Side-chain swaps in a minibinder for a Nocardia ESAT-6-like protein

A methionine projects from a helix of the target, an ESAT-6-like protein from Nocardia, into a cluster of nonpolar binder side chains. The binder is a 94-residue minibinder whose three helices all reach the target. Every structure and binding outcome here is computed, and none is measured.

Target sequence: MVVPEQVRNVGTYIYGLADTLSGALDSAAKDVAELLNGSWTGDYADEFSDGWDEVHDGGRQIFAALTTMAEKLGVTAETFATVDQASADALGIPKLNWS

Starting binder sequence: MSEKEKKLKKEIRIIVKVIDDYFDEHPEFERKVYEVPIIPEKLIKLIKKGEEYAKKEGNKKKLRLLKNIKRNLIIMKREAKNFMKKVKLPKKLA

The predicted pose of the binder on its target:
Amino acid sequence: MVVPEQVRNVGTYIYGLADTLSGALDSAAKDVAELLNGSWTGDYADEFSDGWDEVHDGGRQIFAALTTMAEKLGVTAETFATVDQASADALGIPKLNWS
Amino acid sequence: MSEKEKKLKKEIRIIVKVIDDYFDEHPEFERKVYEVPIIPEKLIKLIKKGEEYAKKEGNKKKLRLLKNIKRNLIIMKREAKNFMKKVKLPKKLA
Repeated sequence: MVVPEQVRNVGTYIYGLADTLSGALDSAAKDVAELLNGSWTGDYADEFSDGWDEVHDGGRQIFAALTTMAEKLGVTAETFATVDQASADALGIPKLNWS
Repeated sequence: MSEKEKKLKKEIRIIVKVIDDYFDEHPEFERKVYEVPIIPEKLIKLIKKGEEYAKKEGNKKKLRLLKNIKRNLIIMKREAKNFMKKVKLPKKLA
């Protein structure tokens, strides 16, 4: 989609937010999995795990919104070209395949 | 109206339409973003308590994991707030 440059600049900023959010989400998820599978059990750990599941779902939904809005503002995974394409995959567009 | 003003008004309308259409298509997400904290303060308090116990146990690995998780949750909270500011700004300009 071709949009005015200023509109695309907003889309680029929004995609950057998605990138940062995805990185933090993936890093936290890995650490939570290691923590809960290894050394933290019991009712307190269960309460944390339930809260984490809610946060993980909410983060995924914000990521979906950010990437969808950015695409409609003219910024897609493909506009990140060869370098951005590899980064977009690594930036965890998890289960967002409807662009 | 000048040509610069016409161009700016058109660009704002495009941005506002994209945001409004997304929220119209996802009404439960709109409620969640505006009305329900995505990262509840309770979760951060649970992590802080876990850090206290890890320190008492001398468990440096558990403490490191908890600190890393807390850091990433703070980043996510910040980005969620930045997102809300950006979805509200075009509506103010329209």

All swaps are made in the binder. Each trial is compared with the baseline, the best design so far.

Is glutamate 79 to tyrosine a help, a hindrance, or neither for binding the target?

Prediction: A hindrance. On the binder's third helix, Glu79 rests against target Thr20. Tyrosine also reaches target Leu17, Leu21 and Pro94, so the contacts alone do not explain the decline. The starting design remains the baseline.

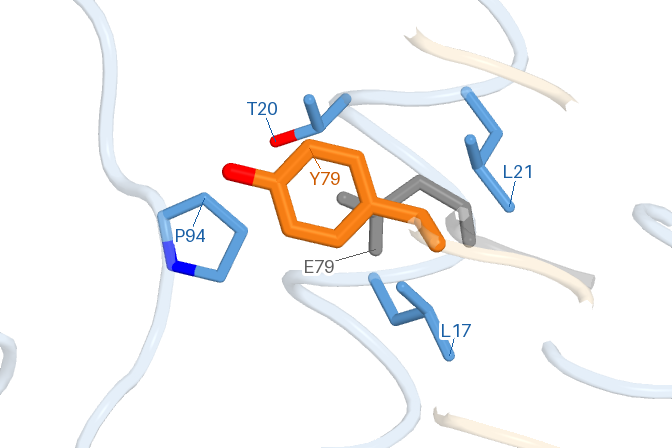
Glutamate 79 to tyrosine, with the old side chain gray, the new one orange, and target Leu17, Thr20, Leu21 and Pro94 blue. Throughout, dashed lines are the polar contacts of just the one model drawn; a bond that most other predictions lack is treated as absent in the text.

Would phenylalanine 83 to glutamine count as an affinity-maturing change?

Prediction: No, it sharply erodes modelled affinity and is dropped. Binder Phe83, on the third helix, lies against target Leu66 and Met69. With glutamine, the binder cannot be placed reliably on the target. A polar amide is probably a poor substitute for a ring on this oily patch.

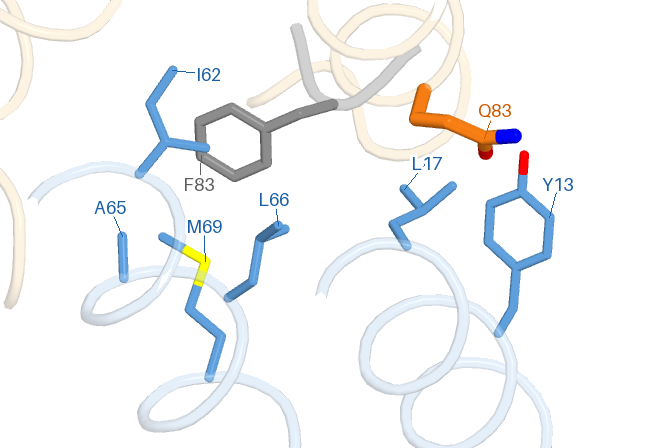
Phenylalanine 83 to glutamine, overlaid on the baseline pose, with target Leu17, Ile62, Leu66 and Met69.

Is a variant combining isoleucine 14 to leucine, phenylalanine 23 to tryptophan and asparagine 72 to glutamate a poorer binder than the baseline?

Prediction: Yes, a poorer binder, and it is set aside. On the binder's first helix, position 14 keeps target Val7 but loses Pro4, and position 23 leaves target Met69. On the third, position 72 gives up target Ala24 and a hydrogen bond to target Ser27. No single swap can take the blame.

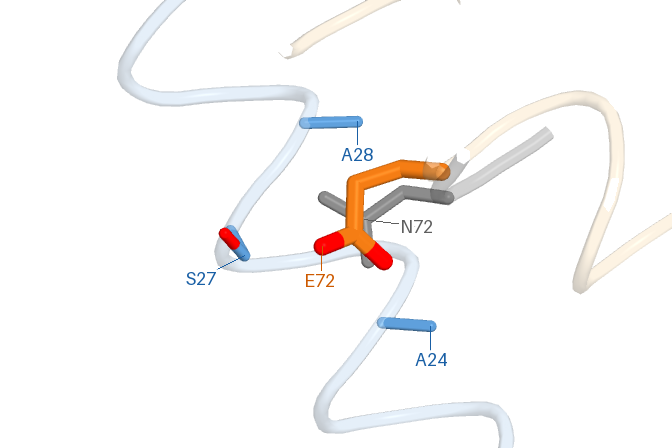
Asparagine 72 to glutamate, with target Ala24, Ser27 and Ala28.

What is the verdict on tyrosine 53 to glutamate: help, hindrance, or neither?

Prediction: A help. Tyr53, on the binder's second helix, has no lasting contact with the target, whereas glutamate forms a hydrogen bond to Trp40 in a target loop. Its carboxylate is a natural acceptor for the indole NH, which may explain the gain. Glu53 joins the baseline.

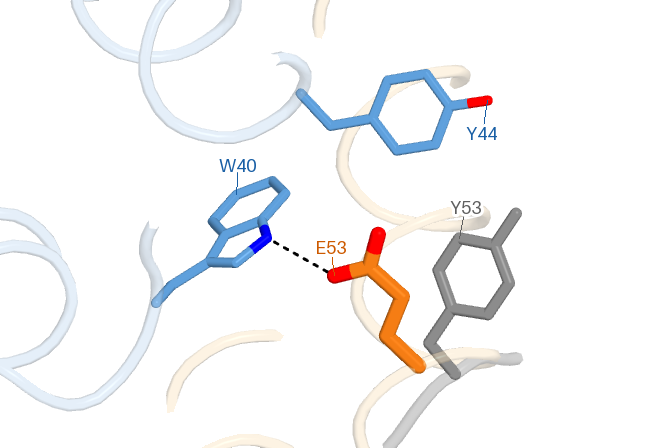
Tyrosine 53 to glutamate, with target Trp40 and Tyr44.

Does phenylalanine 29 to isoleucine mature affinity?

Prediction: No, computed affinity stays about flat. Phe29, on the binder's second helix, touches target Gln61, Ile62 and Ala65, and the smaller isoleucine reaches only Gln61. Binder Phe23 meets target Met69, perhaps compensating. The baseline stands.

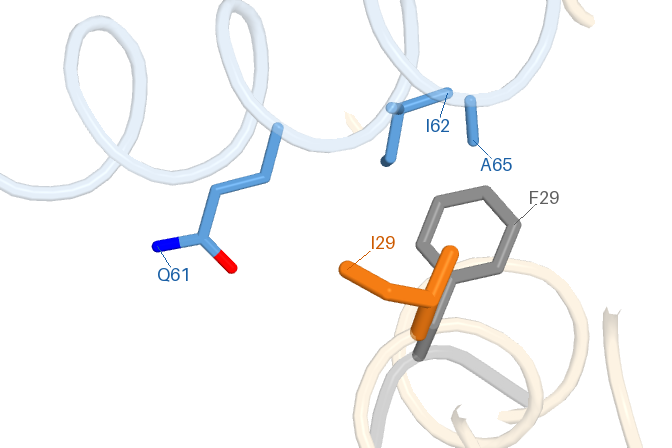
Phenylalanine 29 to isoleucine, with target Gln61, Ile62 and Ala65.

Is the isoleucine 38 to glutamine variant a poorer binder than the baseline?

Prediction: No, a roughly equivalent one. This second-helix position loses target Ile62, while neighbouring binder Ile39 picks up target Gly51. The lost contact appears dispensable, but the swap is not kept.

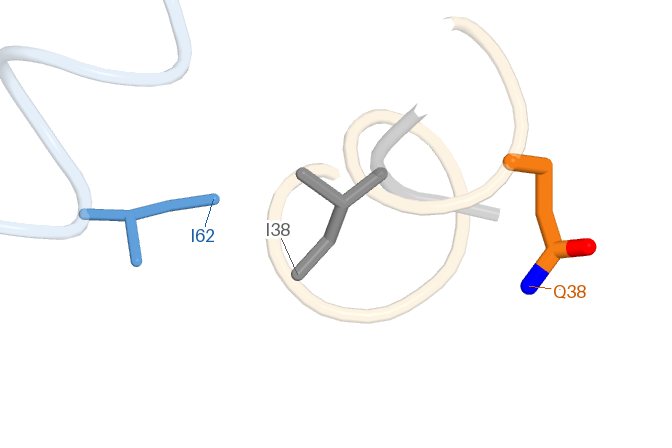
Isoleucine 38 to glutamine, with target Ile62.

Taken together, do isoleucine 14 to methionine, asparagine 82 to tryptophan and leucine 89 to valine help binding, hinder it, or neither?

Prediction: Neither, really. Binder Met14 adds target Pro4 to the existing Val7 contact. On the binder's third helix, Asn82 only grazes target Tyr13, tryptophan finds no steady partner, and position 89 has none before or after. None is carried forward.

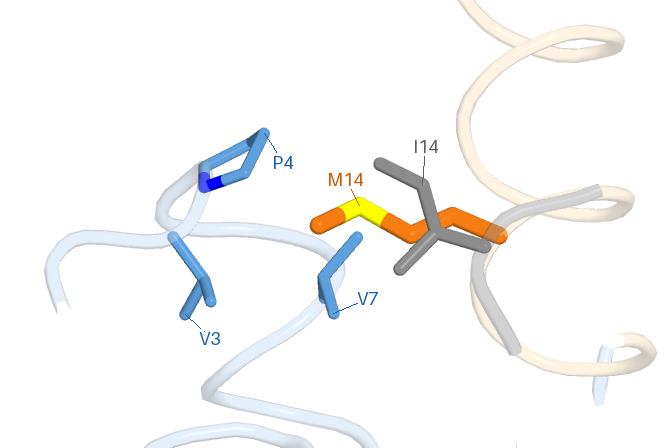
Isoleucine 14 to methionine, with target Val3, Pro4 and Val7.

Would tyrosine 22 to methionine be considered affinity-maturing?

Prediction: No, expected affinity is about level, so tyrosine stays. From the binder's first helix, either side chain covers target Ala65, Thr68 and Met69. A flexible nonpolar chain seems to serve as well as a ring here.

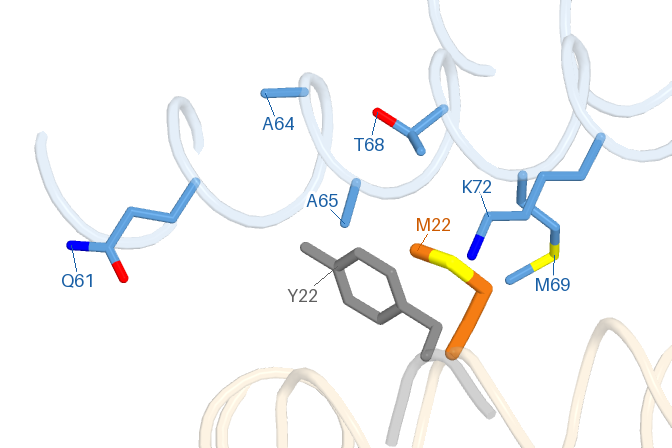
Tyrosine 22 to methionine, with target Ala65, Thr68 and Met69.

Does proline 40 to isoleucine give a poorer binder than the baseline?

Prediction: No, a better binder, and Ile40 is kept. Both residues touch target Val55. Elsewhere, binder Glu11 gains a hydrogen bond to the backbone of target Gln6, binder Glu25 a salt bridge to target Lys72, and binder Val36 a contact with target Ile62. Proline lacks a backbone NH, so replacing it may let the binder's second helix settle more favorably.

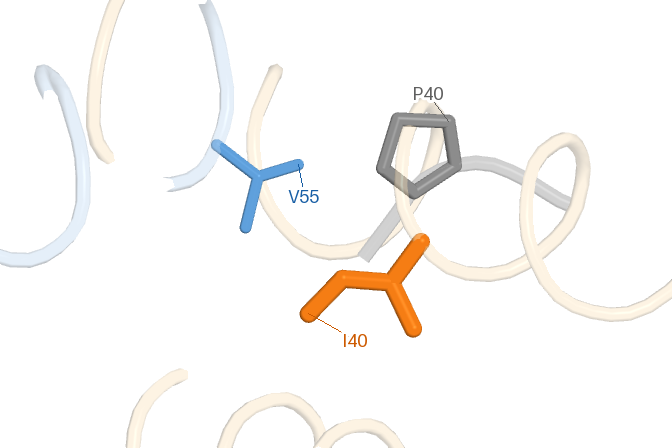
Proline 40 to isoleucine, with target Val55.

Is methionine 76 to isoleucine a help, a hindrance, or neither?

Prediction: Neither, and the baseline holds. Both third-helix side chains sit against target Leu21, Ala24 and Leu25. This nonpolar patch apparently accepts a straight or a branched partner.

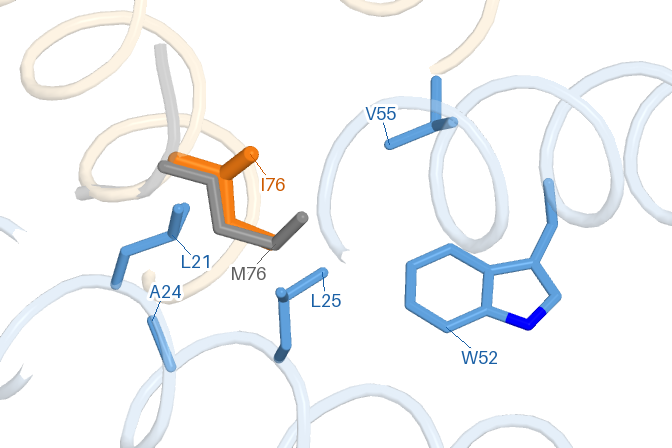
Methionine 76 to isoleucine, with target Leu21, Ala24 and Leu25.

With binder Ile40 in place, is phenylalanine 29 to isoleucine affinity-maturing?

Prediction: No, modelled affinity hardly moves. The position trades target Ile62 and Ala65 for Gln61, while binder Phe83 gains target Ile14 and Leu17. Gains and losses may cancel, and the baseline is unchanged.

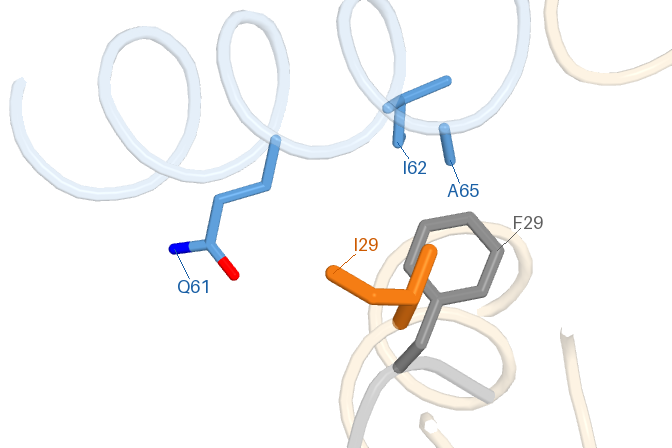
Phenylalanine 29 to isoleucine, beside target Gln61, Ile62 and Ala65.

Is the isoleucine 69 to tyrosine variant a poorer binder than the baseline?

Prediction: Yes, a far poorer one, and it is discarded. Ile69, on the binder's third helix, nestles against target Asp31, Val32 and Leu35. Tyrosine retains these, adding target Trp98 and a hydrogen bond to the backbone of target Asp31. The added contacts do not explain the fall, though the bulky ring may force a less favorable fit.

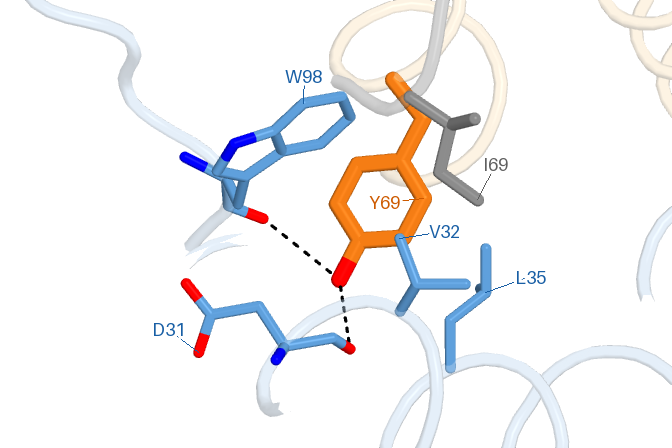
Isoleucine 69 to tyrosine, with the old binder overlaid on the new pose, beside target Asp31, Val32, Leu35 and Trp98.

What is the verdict on phenylalanine 83 to arginine: help, hindrance, or neither?

Prediction: A hindrance, so phenylalanine stays. Arginine touches target Leu17 in place of Leu66 and Met69. As with glutamine, the likely cost is putting a polar group where a ring covers nonpolar surface.

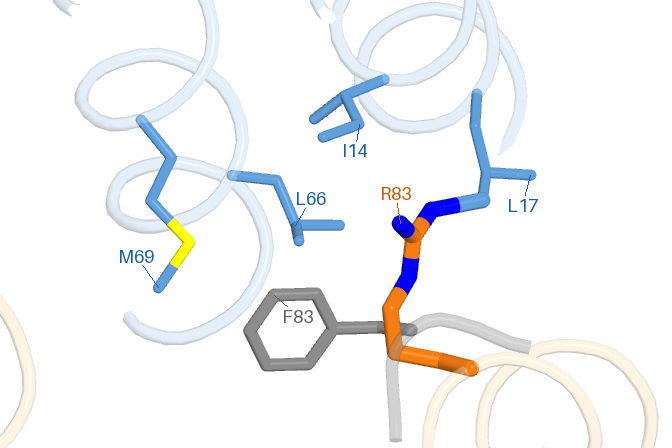
Phenylalanine 83 to arginine, with target Ile14, Leu17, Leu66 and Met69.

Would isoleucine 39 to threonine mature affinity?

Prediction: No, computed affinity is much the same. On the binder's second helix, threonine keeps target Gly51 and Val55 and adds a hydrogen bond to target Glu54. That bond may only replace ones made with water. The swap is not adopted.

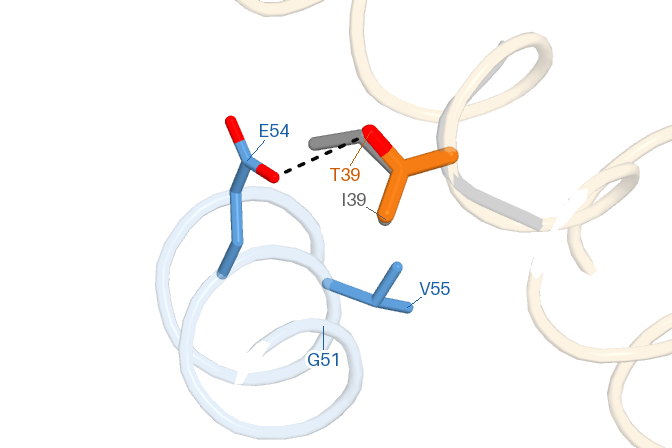
Isoleucine 39 to threonine, with target Gly51, Glu54 and Val55.

Does arginine 78 to tyrosine make a poorer binder than the baseline?

Prediction: No, a comparable one. Arg78, on the binder's third helix, just brushes target Thr20, and tyrosine holds no steady contact, suggesting a peripheral position. Arginine remains.

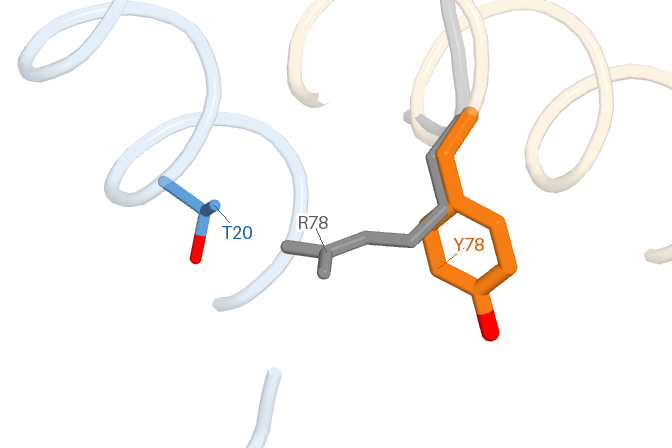
Arginine 78 to tyrosine, with target Thr20.

Are phenylalanine 29 to isoleucine, methionine 76 to isoleucine and lysine 86 to leucine together a help, a hindrance, or neither?

Prediction: A help, and all three enter the baseline. Binder position 29 again trades target Ile62 and Ala65 for Gln61, but binder Phe83 now takes up the vacated pair. Binder Ile76 keeps methionine's partners. Further along the third helix, position 86 moves from target Tyr13 and Trp98 to target Ile14, a plausible nonpolar match for leucine. The first two swaps are each neutral alone, but the third is not tried alone, so the gain may come from it or from the combination.

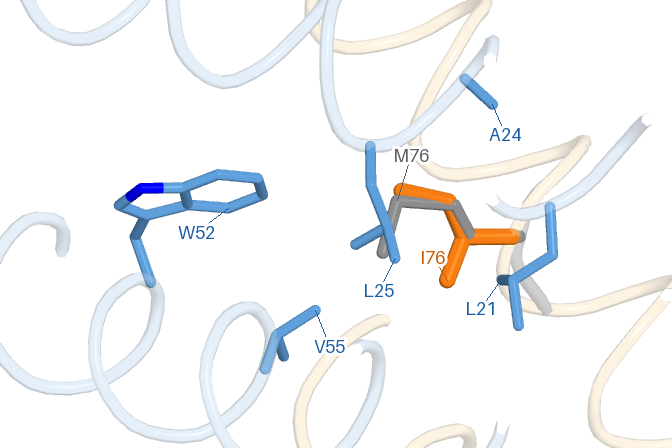
Methionine 76 to isoleucine, with target Leu21, Ala24, Leu25, Trp52 and Val55.

Is leucine 89 to glutamate an affinity-maturing change?

Prediction: No, expected affinity stays about flat. Near the end of the binder's third helix, Leu89 touches target Trp98. Glutamate lets go, while binder Leu93 gains target Val10 and Tyr13, possibly offsetting the loss. Leucine is retained.

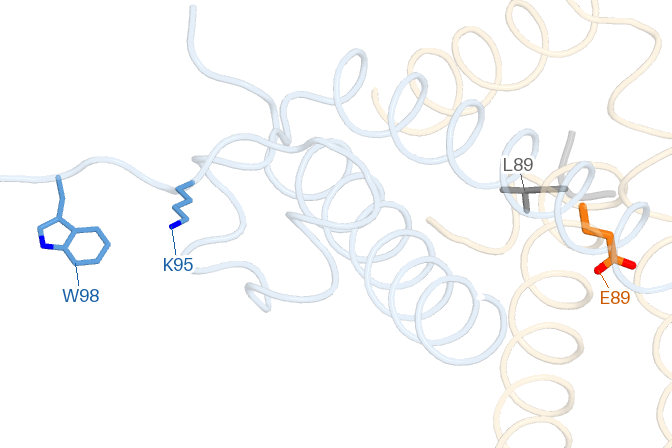
Leucine 89 to glutamate, with target Lys95 and Trp98.

The best design overall carries tyrosine 53 to glutamate, proline 40 to isoleucine, phenylalanine 29 to isoleucine, methionine 76 to isoleucine and lysine 86 to leucine. It is predicted to bind far better than the start, with a confidently modelled interface.

Final binder sequence: MSEKEKKLKKEIRIIVKVIDDYFDEHPEIERKVYEVPIIIEKLIKLIKKGEEEAKKEGNKKKLRLLKNIKRNLIIIKREAKNFMKLVKLPKKLA

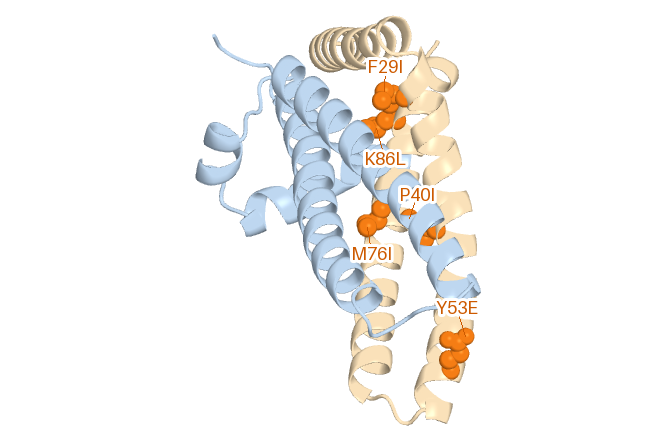
The final complex, with the target pale blue, the binder pale orange, and side chains that differ from the start as orange spheres.

The predictions favor a broad nonpolar binder face with polar partners at its edges. The clearest preferences are for binder Phe83 against target Leu66 and Met69, and compact binder Ile69 against target Val32 and Leu35. Binder Val18, Leu43 and Leu66 also supply nonpolar contacts, though no trial tests them. The models further favor a hydrogen-bond acceptor, glutamate, at binder position 53 facing target Trp40, isoleucine over proline at binder position 40, and binder Ile29, Ile76 and Leu86 as a set.

Binder positions 22, 38, 39, 78 and 89 tolerate the swaps tried. The predictions argue against glutamine or arginine at binder position 83, tyrosine at 69 or 79, and the combination of binder Leu14, Trp23 and Glu72. On this target, a side chain that touches more residues is not necessarily a better fit.